# Side-chain swaps in a nanobody against a BlaI/MecI/CopY family regulator

The target was a bacterial BlaI/MecI/CopY family transcriptional regulator.

Target sequence: MIEKIPRAELKVMMLFWDTDKVLTSRDIVNIMSEEWKQTTTLTLLSRLSKRGFLEPTKKPTHTTYKILIDKKSYLEFATSDFVKNVHNDSIVSLVDSVNKEKIGKDELASLRAFIKKLKK

Starting nanobody, numbered sequentially along the chain: EVQLVESGGGLVQAGGSLRLFCAASGFTISKSLMAWLRQAPGKRREWVALILKNGNTYYAKSVKDRFTISRDNAKNTVSLQMNSLKPEDTAIYFCAKKERIYNPDYGSWGQGTQVTVSS

In silico complex, binder last:
């Protein structure tokens, strides 16, 4: 069962999803060292493991992780959960709430193309 | 005081290569986390590559095995070697002294250097 994760945990999880190699606890600690202390990073990794996002394997000097919930699955869950609970199951309501002035010309063109590809 | 100047961008055909350079002044690059980021038209700025104080490097999945970040401590420069370029790599590339990877509203930005990859 996927659950919504707090922002700090999401930042750490995004590193696992977005980086080209398998990351260790040492890697995350090193990357995040200018944002927060090592103990904070280790706490967030433990929480992500308890929530079922990561499967830890302890090694003598570090911990390695297997990703259990991929980015696509989390995005589908988190978006559906937000639409269900805030937008009353209306995708139109979600789109309408977007700041239209911040939608770039190229993104608008991509959205139009996407809608055209949907079933007529 | 602290300044970062990007260069080396240009127009290149798909499959080609470019090397970007970032000249730093007002601080020592070897004592900082340095990053390359990019912003494609109509998209949010995204990180591409990191180099840490200890020399460890990290890359976004979208550039896996194609891009290499490096630094020259003697010249106080960071570079990005970009190989096997794709049209999707078309963007303005920025060098940054980065405190946070996922905070695109944080800090000030220079002009960047334009990379355009034609198909």
């Amino acid at each position: 069962m996927i659950e919504k994760i707090p922002r700090a945990e999401l930042k750490v999880m995004m590193l696992f999803w977005d980086t080209d190699k398998v990351l260790t606890s040492r890697d995350i600690v090193n990357i995040m060292s200018e944002e927060w202390k090592q103990t904070t990073t280790l706490t967030l990794l433990s929480r992500l493991s308890k929530r079922g996002f990561l499967e830890p394997t302890k090694k003598p000097t570090h911990t390695t992780y297997k990703i259990l919930i991929d980015k696509k699955s989390y995005l589908e869950f988190a978006t559906s959960d937000f639409v269900k609970n805030v937008h009353n199951d209306s995708i139109v309501s979600l789109v309408d709430s977007v700041n239209k002035e911040k939608i770039g010309k190229d993104e608008l063109a991509s959205l139009r193309a996407f809608i055209k590809k949907l079933k007529k | 005081e602290v300044q970062l100047v990007e260069s080396g961008g240009g127009l290149v055909q798909a499959g080609g290569s470019l090397r970007l350079f970032c000249a730093a002044s007002g601080f020592t690059i070897s004592k900082s986390l340095m990053a390359w980021l990019r912003q494609a038209p109509g998209k949010r700025r995204e990180w591409v590559a990191l180099i840490l104080k200890n020399g460890n490097t990290y890359y976004a999945k979208s550039v896996k095995d194609r891009f290499t970040i490096s630094r020259d401590n003697a010249k106080n420069t960071v570079s990005l070697q970009m190989n096997s370029l794709k049209p999707e790599d078309t963007a303005i590339y920025f060098c940054a002294k980065k405190e946070r990877i996922y905070n695109p509203d944080y800090g000030s930005w220079g002009q960047g250097t334009q990379v355009t990859v034609s198909s």

Every structure and binding outcome here was computed from models of the complex, and none was measured.

## 1. Leu50 to Phe

The binder with Leu50 to Phe was predicted to bind more avidly than the starting design. This CDR2 leucine had only grazed target Ile31. The phenylalanine rested against it, as did binder Leu52 after the swap, so the larger ring probably filled a gap beside a hydrophobic side chain. The mutant became the incumbent, the best design so far.

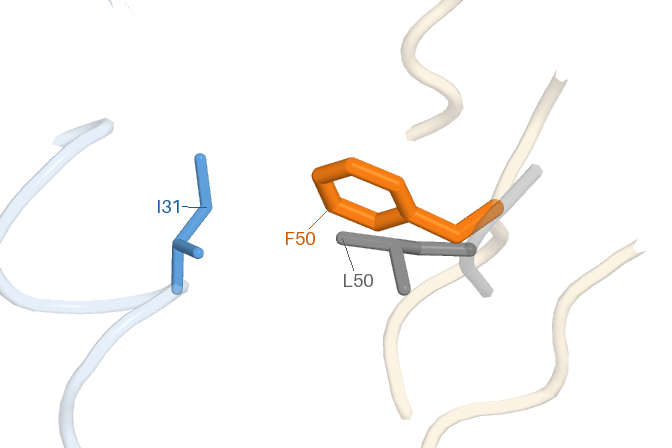
Leu50 to Phe beside target Ile31, with the old side chain gray, the new one orange and target residues blue. In every panel, a dashed line is a polar contact in that particular model; the text goes by what most predictions agree on, which may be fewer bonds.

## 2. Lys98 to Ile

The Lys98 to Ile mutant gained predicted affinity. Neither side chain at this CDR3 position held a lasting contact with the target, so the benefit was presumably indirect. Elsewhere, binder Lys61 met target Asp20, and binder Tyr102 recovered a hydrogen bond to target Asp18 seen in the starting design. Ile98 was carried forward with Phe50.

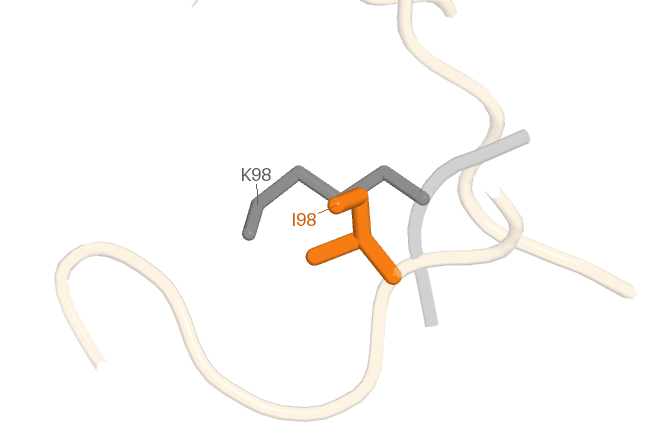
Lys98 to Ile, with no target residue near enough to draw.

## 3. Tyr58 to Leu

When Tyr58 to Leu was modeled, the complex was greatly destabilized. The incumbent's CDR2 tyrosine lay against target Thr19, Lys21, Leu23, Asp27 and Ile31 and hydrogen-bonded to Asp27. The mutant could not be placed reliably, perhaps because leucine offers neither a broad ring nor a hydroxyl.

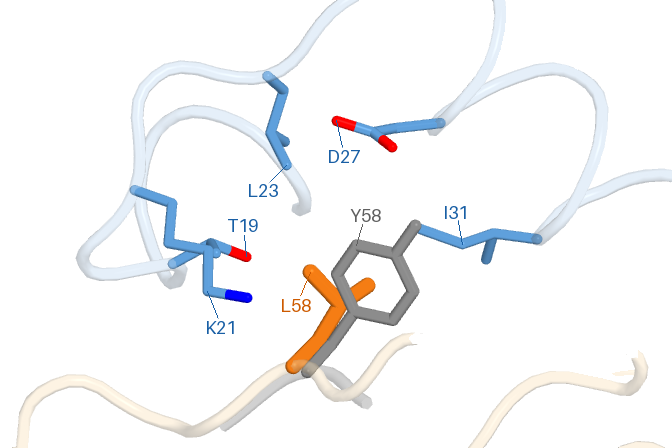
Tyr58 to Leu among target Thr19, Lys21, Leu23, Asp27 and Ile31.

## 4. Arg100 to Ala

For the Arg100 to Ala mutant, computed affinity declined sharply. The CDR3 arginine had leaned on target Glu35, an acidic partner suited to a long, positive side chain. Alanine has neither the reach nor the charge, which may explain why no dependable binding arrangement emerged.

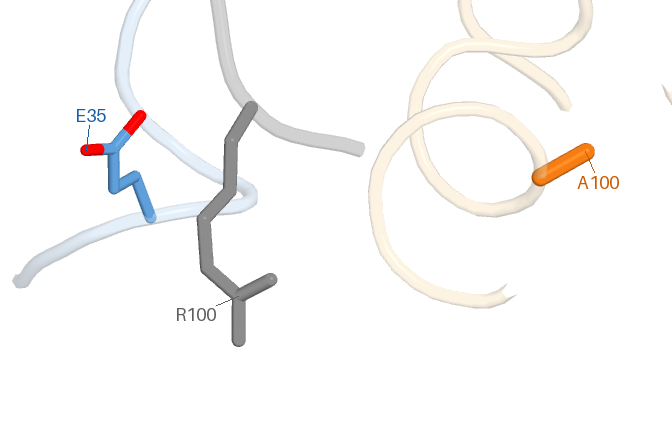
Arg100 to Ala, laid onto the incumbent's pose near target Glu35.

## 5. Tyr58 to Phe

The binder with Tyr58 to Phe was predicted to underperform the incumbent by far. The ring still met target Thr19, Lys21, Leu23 and Asp27, but the Asp27 hydrogen bond and Ile31 contact disappeared. Binder Thr57 and Tyr59 gained contacts with target Lys21 and Asp20, while binder Leu52 lost target Asn30 and binder Lys61 lost target Asp20. Since the swap removed only the hydroxyl, that group appeared central to seating CDR2.

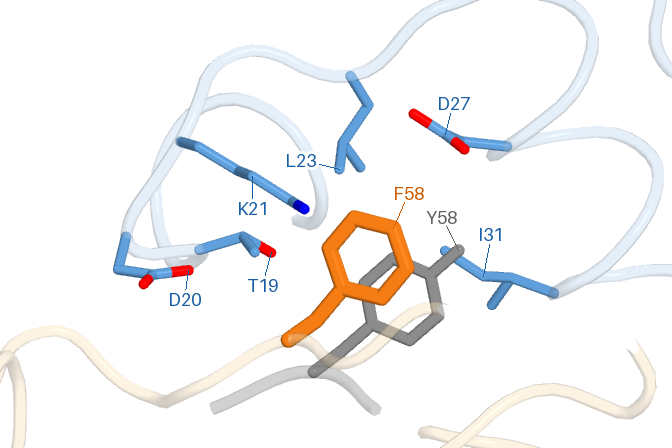
Tyr58 to Phe with target Thr19, Asp20, Lys21, Leu23, Asp27 and Ile31.

## 6. Tyr58 to Val

With Tyr58 to Val, the binder was expected to bind much less avidly than the incumbent. Valine reached only target Thr19 and Leu23, apparently too short to span the site. Binder Trp47, Lys61 and Tyr102 also lost contacts, suggesting that the disturbance spread across the interface.

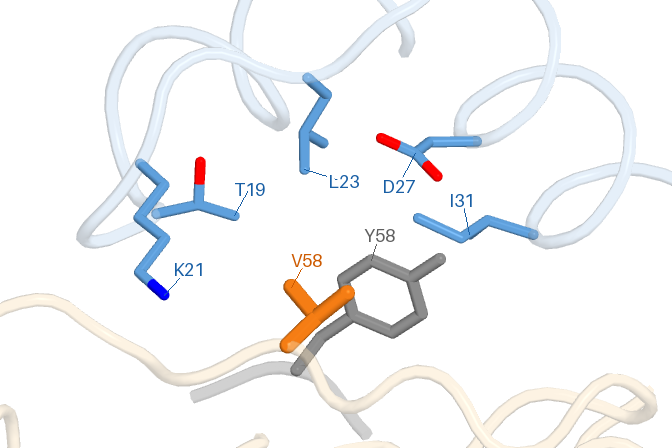
Tyr58 to Val beside target Thr19, Lys21, Leu23, Asp27 and Ile31.

## 7. Arg100 to Gly

The Arg100 to Gly mutant lost much of its predicted affinity, and its position on the target was uncertain. Glycine can loosen a loop, but alanine had also fared poorly, so the simpler inference was that arginine's side chain, lying against target Glu35, mattered.

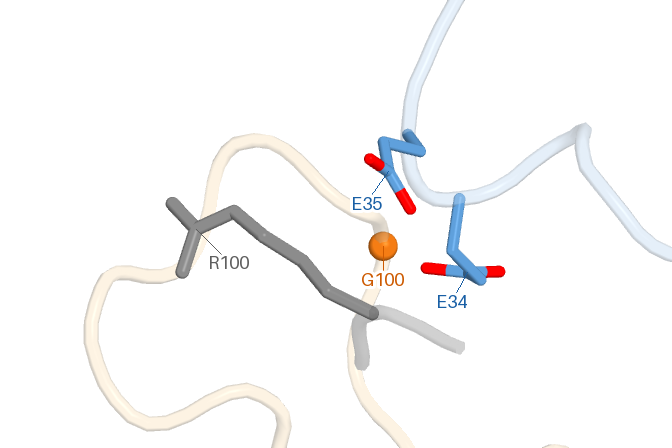
Arg100 to Gly, overlaid on the incumbent's pose near target Glu34 and Glu35.

## 8. Ile101 to Asp

Modeling Ile101 to Asp strongly destabilized the complex. This CDR3 isoleucine had only brushed target Lys11, Leu15 and Glu35, and the mutant gave no trustworthy structure. Such light contacts did not explain so large a loss, although placing a charge near hydrophobic Leu15 may have been costly.

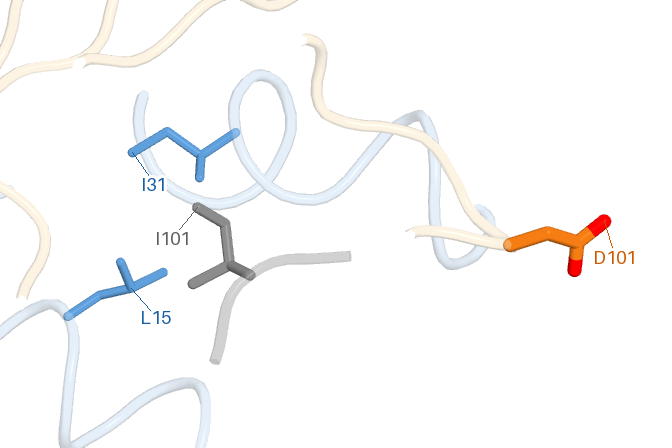
Ile101 to Asp, set onto the incumbent's pose beside target Leu15 and Ile31.

## 9. Tyr58 to Trp

For Tyr58 to Trp, predicted affinity fell steeply, and the binding geometry was left in doubt. Tryptophan is aromatic, but it is bulkier than tyrosine and carries its hydrogen-bond donor elsewhere. It probably could not both fit the site and bond to target Asp27.

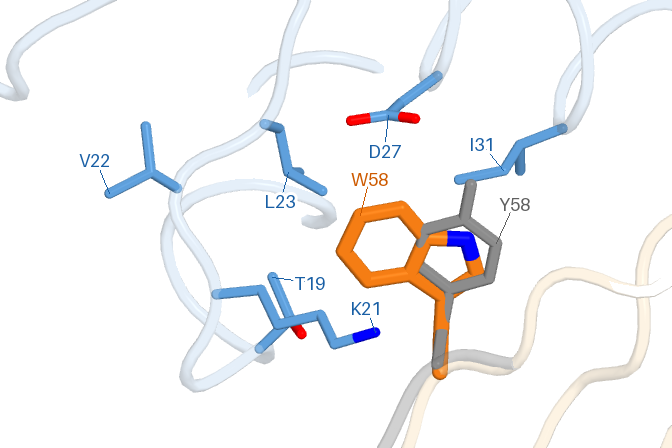
Tyr58 to Trp among target Thr19, Lys21, Val22, Leu23, Asp27 and Ile31.

## 10. Glu99 to Gln

The binder with Glu99 to Gln roughly matched the incumbent in predicted affinity. Both side chains merely skimmed target Glu34 and Glu35 from CDR3, and binder Lys61 lost its contact with target Asp20. Removing a negative charge near glutamates might have helped, but this position seemed too peripheral. Glu99 stayed.

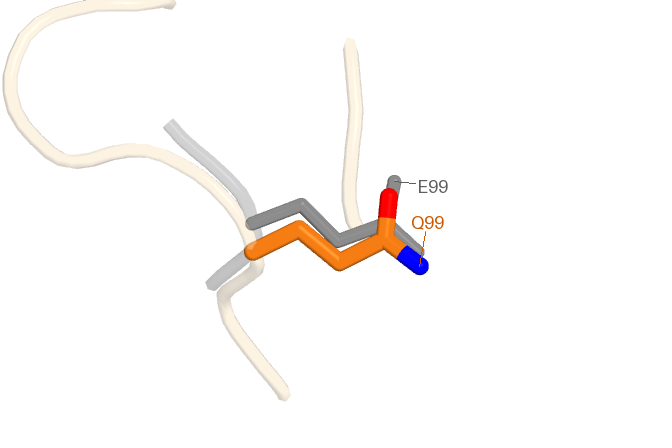
Glu99 to Gln, with no target residue close enough to show.

## 11. Tyr102 to His

The binder with Tyr102 to His was predicted to bind far less avidly than the incumbent. The CDR3 tyrosine had nestled against target Met14 and Leu15, hydrogen-bonding to the Met14 backbone and to Asp18. Histidine kept Leu15 but otherwise met target Lys11, bonding to its backbone. The shorter side chain probably could not reach tyrosine's polar partners.

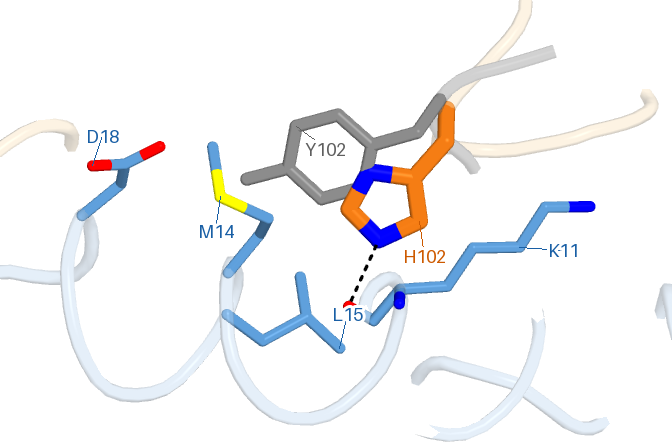
Tyr102 to His with target Lys11, Met14, Leu15 and Asp18.

## 12. Tyr58 to Ala

The Tyr58 to Ala mutant suffered a large loss of computed affinity and found no well-defined seat on the target. A methyl group presumably could replace neither the ring's broad contact nor the hydroxyl's bond to target Asp27.

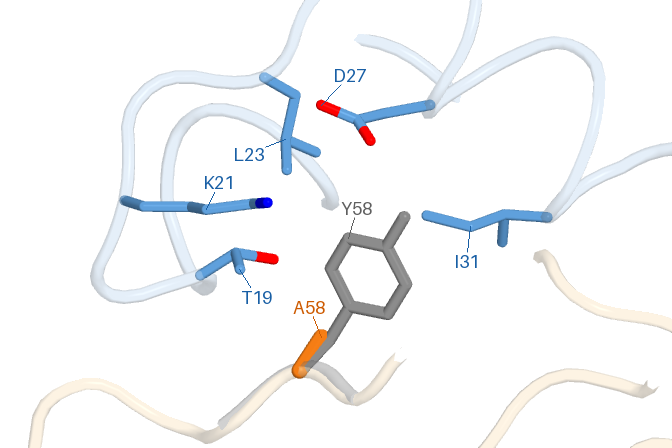
Tyr58 to Ala, laid onto the incumbent's pose among target Thr19, Lys21, Leu23, Asp27 and Ile31.

## 13. Lys53 to Ser

When Lys53 to Ser was modeled, the complex was severely destabilized. In the incumbent, this CDR2 lysine formed a salt bridge with target Glu34. Short, neutral serine cannot make that pairing, a likely reason, though the mutant's own contacts were too uncertain to read.

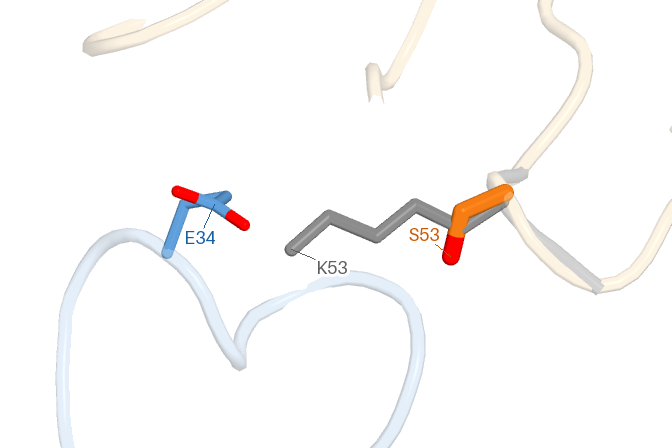
Lys53 to Ser, overlaid on the incumbent's pose near target Glu34.

## 14. Tyr58 to Arg

For the Tyr58 to Arg mutant, expected affinity dropped heavily. Arginine could in principle pair with target Asp27, yet no convincing complex emerged. A flexible, charged chain seemed a poor substitute for a rigid ring lying against target Leu23 and Ile31.

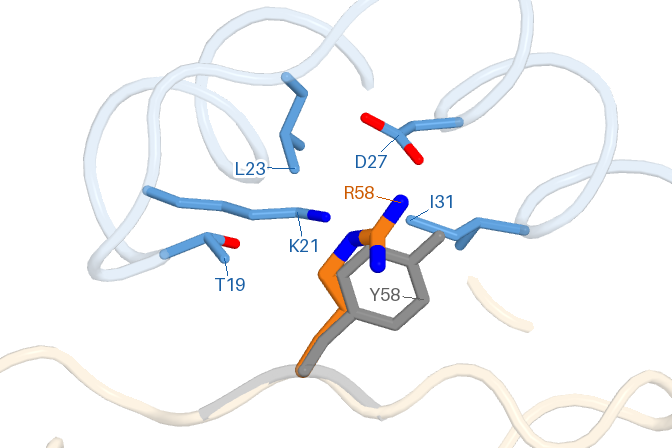
Tyr58 to Arg, set onto the incumbent's pose among target Thr19, Lys21, Leu23, Asp27 and Ile31.

## 15. Lys53 to Phe

The binder with Lys53 to Phe fell far short of the incumbent in predicted binding, and its placement was unreliable. Phenylalanine supplied bulk but no charge for target Glu34, suggesting that size could not stand in for the salt bridge.

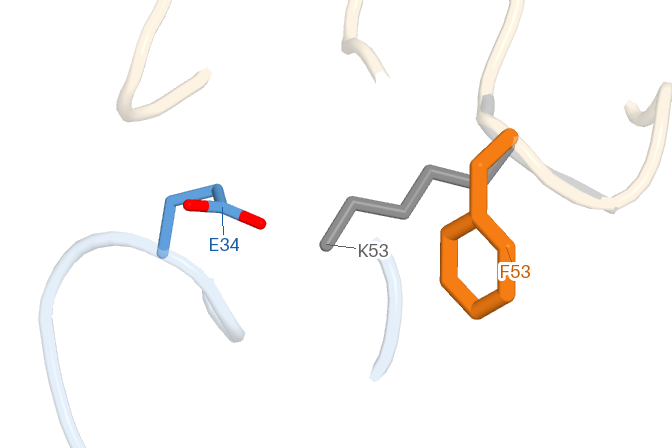
Lys53 to Phe, laid onto the incumbent's pose beside target Glu34.

## 16. Lys53 to Glu

With Lys53 to Glu, the binder was expected to bind far less avidly than the incumbent, and no clear binding mode was found. Glutamate may have repelled target Glu34, but the neutral swaps suggested that losing the positive charge was damaging enough.

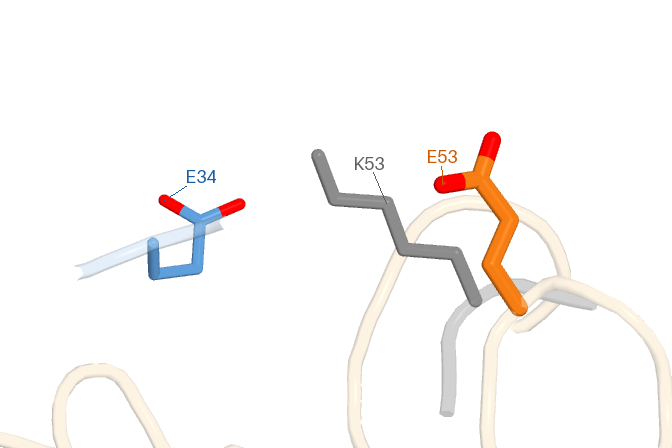
Lys53 to Glu near target Glu34.

## 17. Asn103 to Asp

The Asn103 to Asp mutant gained predicted affinity. The CDR3 asparagine had lacked a consistent partner, whereas the similarly sized aspartate formed a salt bridge with target Arg7. Binder Ile101 also settled against target Lys11 and gained a backbone hydrogen bond to it, so the new charge pair may have drawn the loop closer. This mutant became the incumbent.

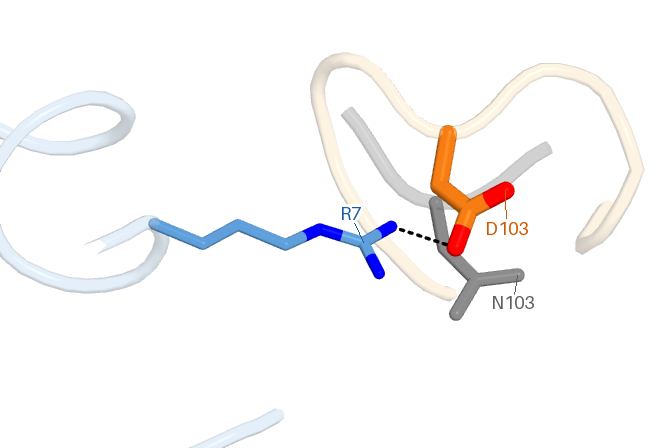
Asn103 to Asp beside target Arg7.

## What this target wants from a binder

The best design carried Leu50 to Phe, Lys98 to Ile and Asn103 to Asp. It was predicted to bind far better than the start, with a confidently modeled interface.

Final sequence: EVQLVESGGGLVQAGGSLRLFCAASGFTISKSLMAWLRQAPGKRREWVAFILKNGNTYYAKSVKDRFTISRDNAKNTVSLQMNSLKPEDTAIYFCAKIERIYDPDYGSWGQGTQVTVSS

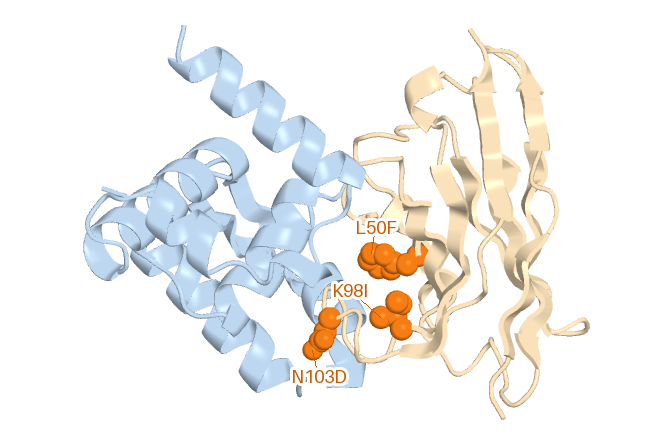
The whole final complex, with the target pale blue, the binder pale orange and side chains that differ from the start as orange spheres.

In CDR2, the predictions favored phenylalanine at binder position 50 against target Ile31, positively charged lysine at 53 opposite target Glu34, and tyrosine at 58, offering both a ring and a hydrogen bond to target Asp27. In CDR3, they favored long, positive Arg100 against target Glu35, hydrophobic Ile101 against target Lys11 and Met32, Tyr102 reaching target Met14 and Asp18, and acidic Asp103 facing target Arg7. Isoleucine was preferred to lysine at 98 without a steady contact of its own, while 99 tolerated glutamate or glutamine. Binder Trp47, Tyr59, Lys61 and Lys64 also met the target's stretch from Trp17 to Asp20, but were never varied.

The predictions argued against replacing Tyr58 or Tyr102, even with the other aromatics tried, against removing the long, positive side chains at 53 and 100, and against putting aspartate at 101.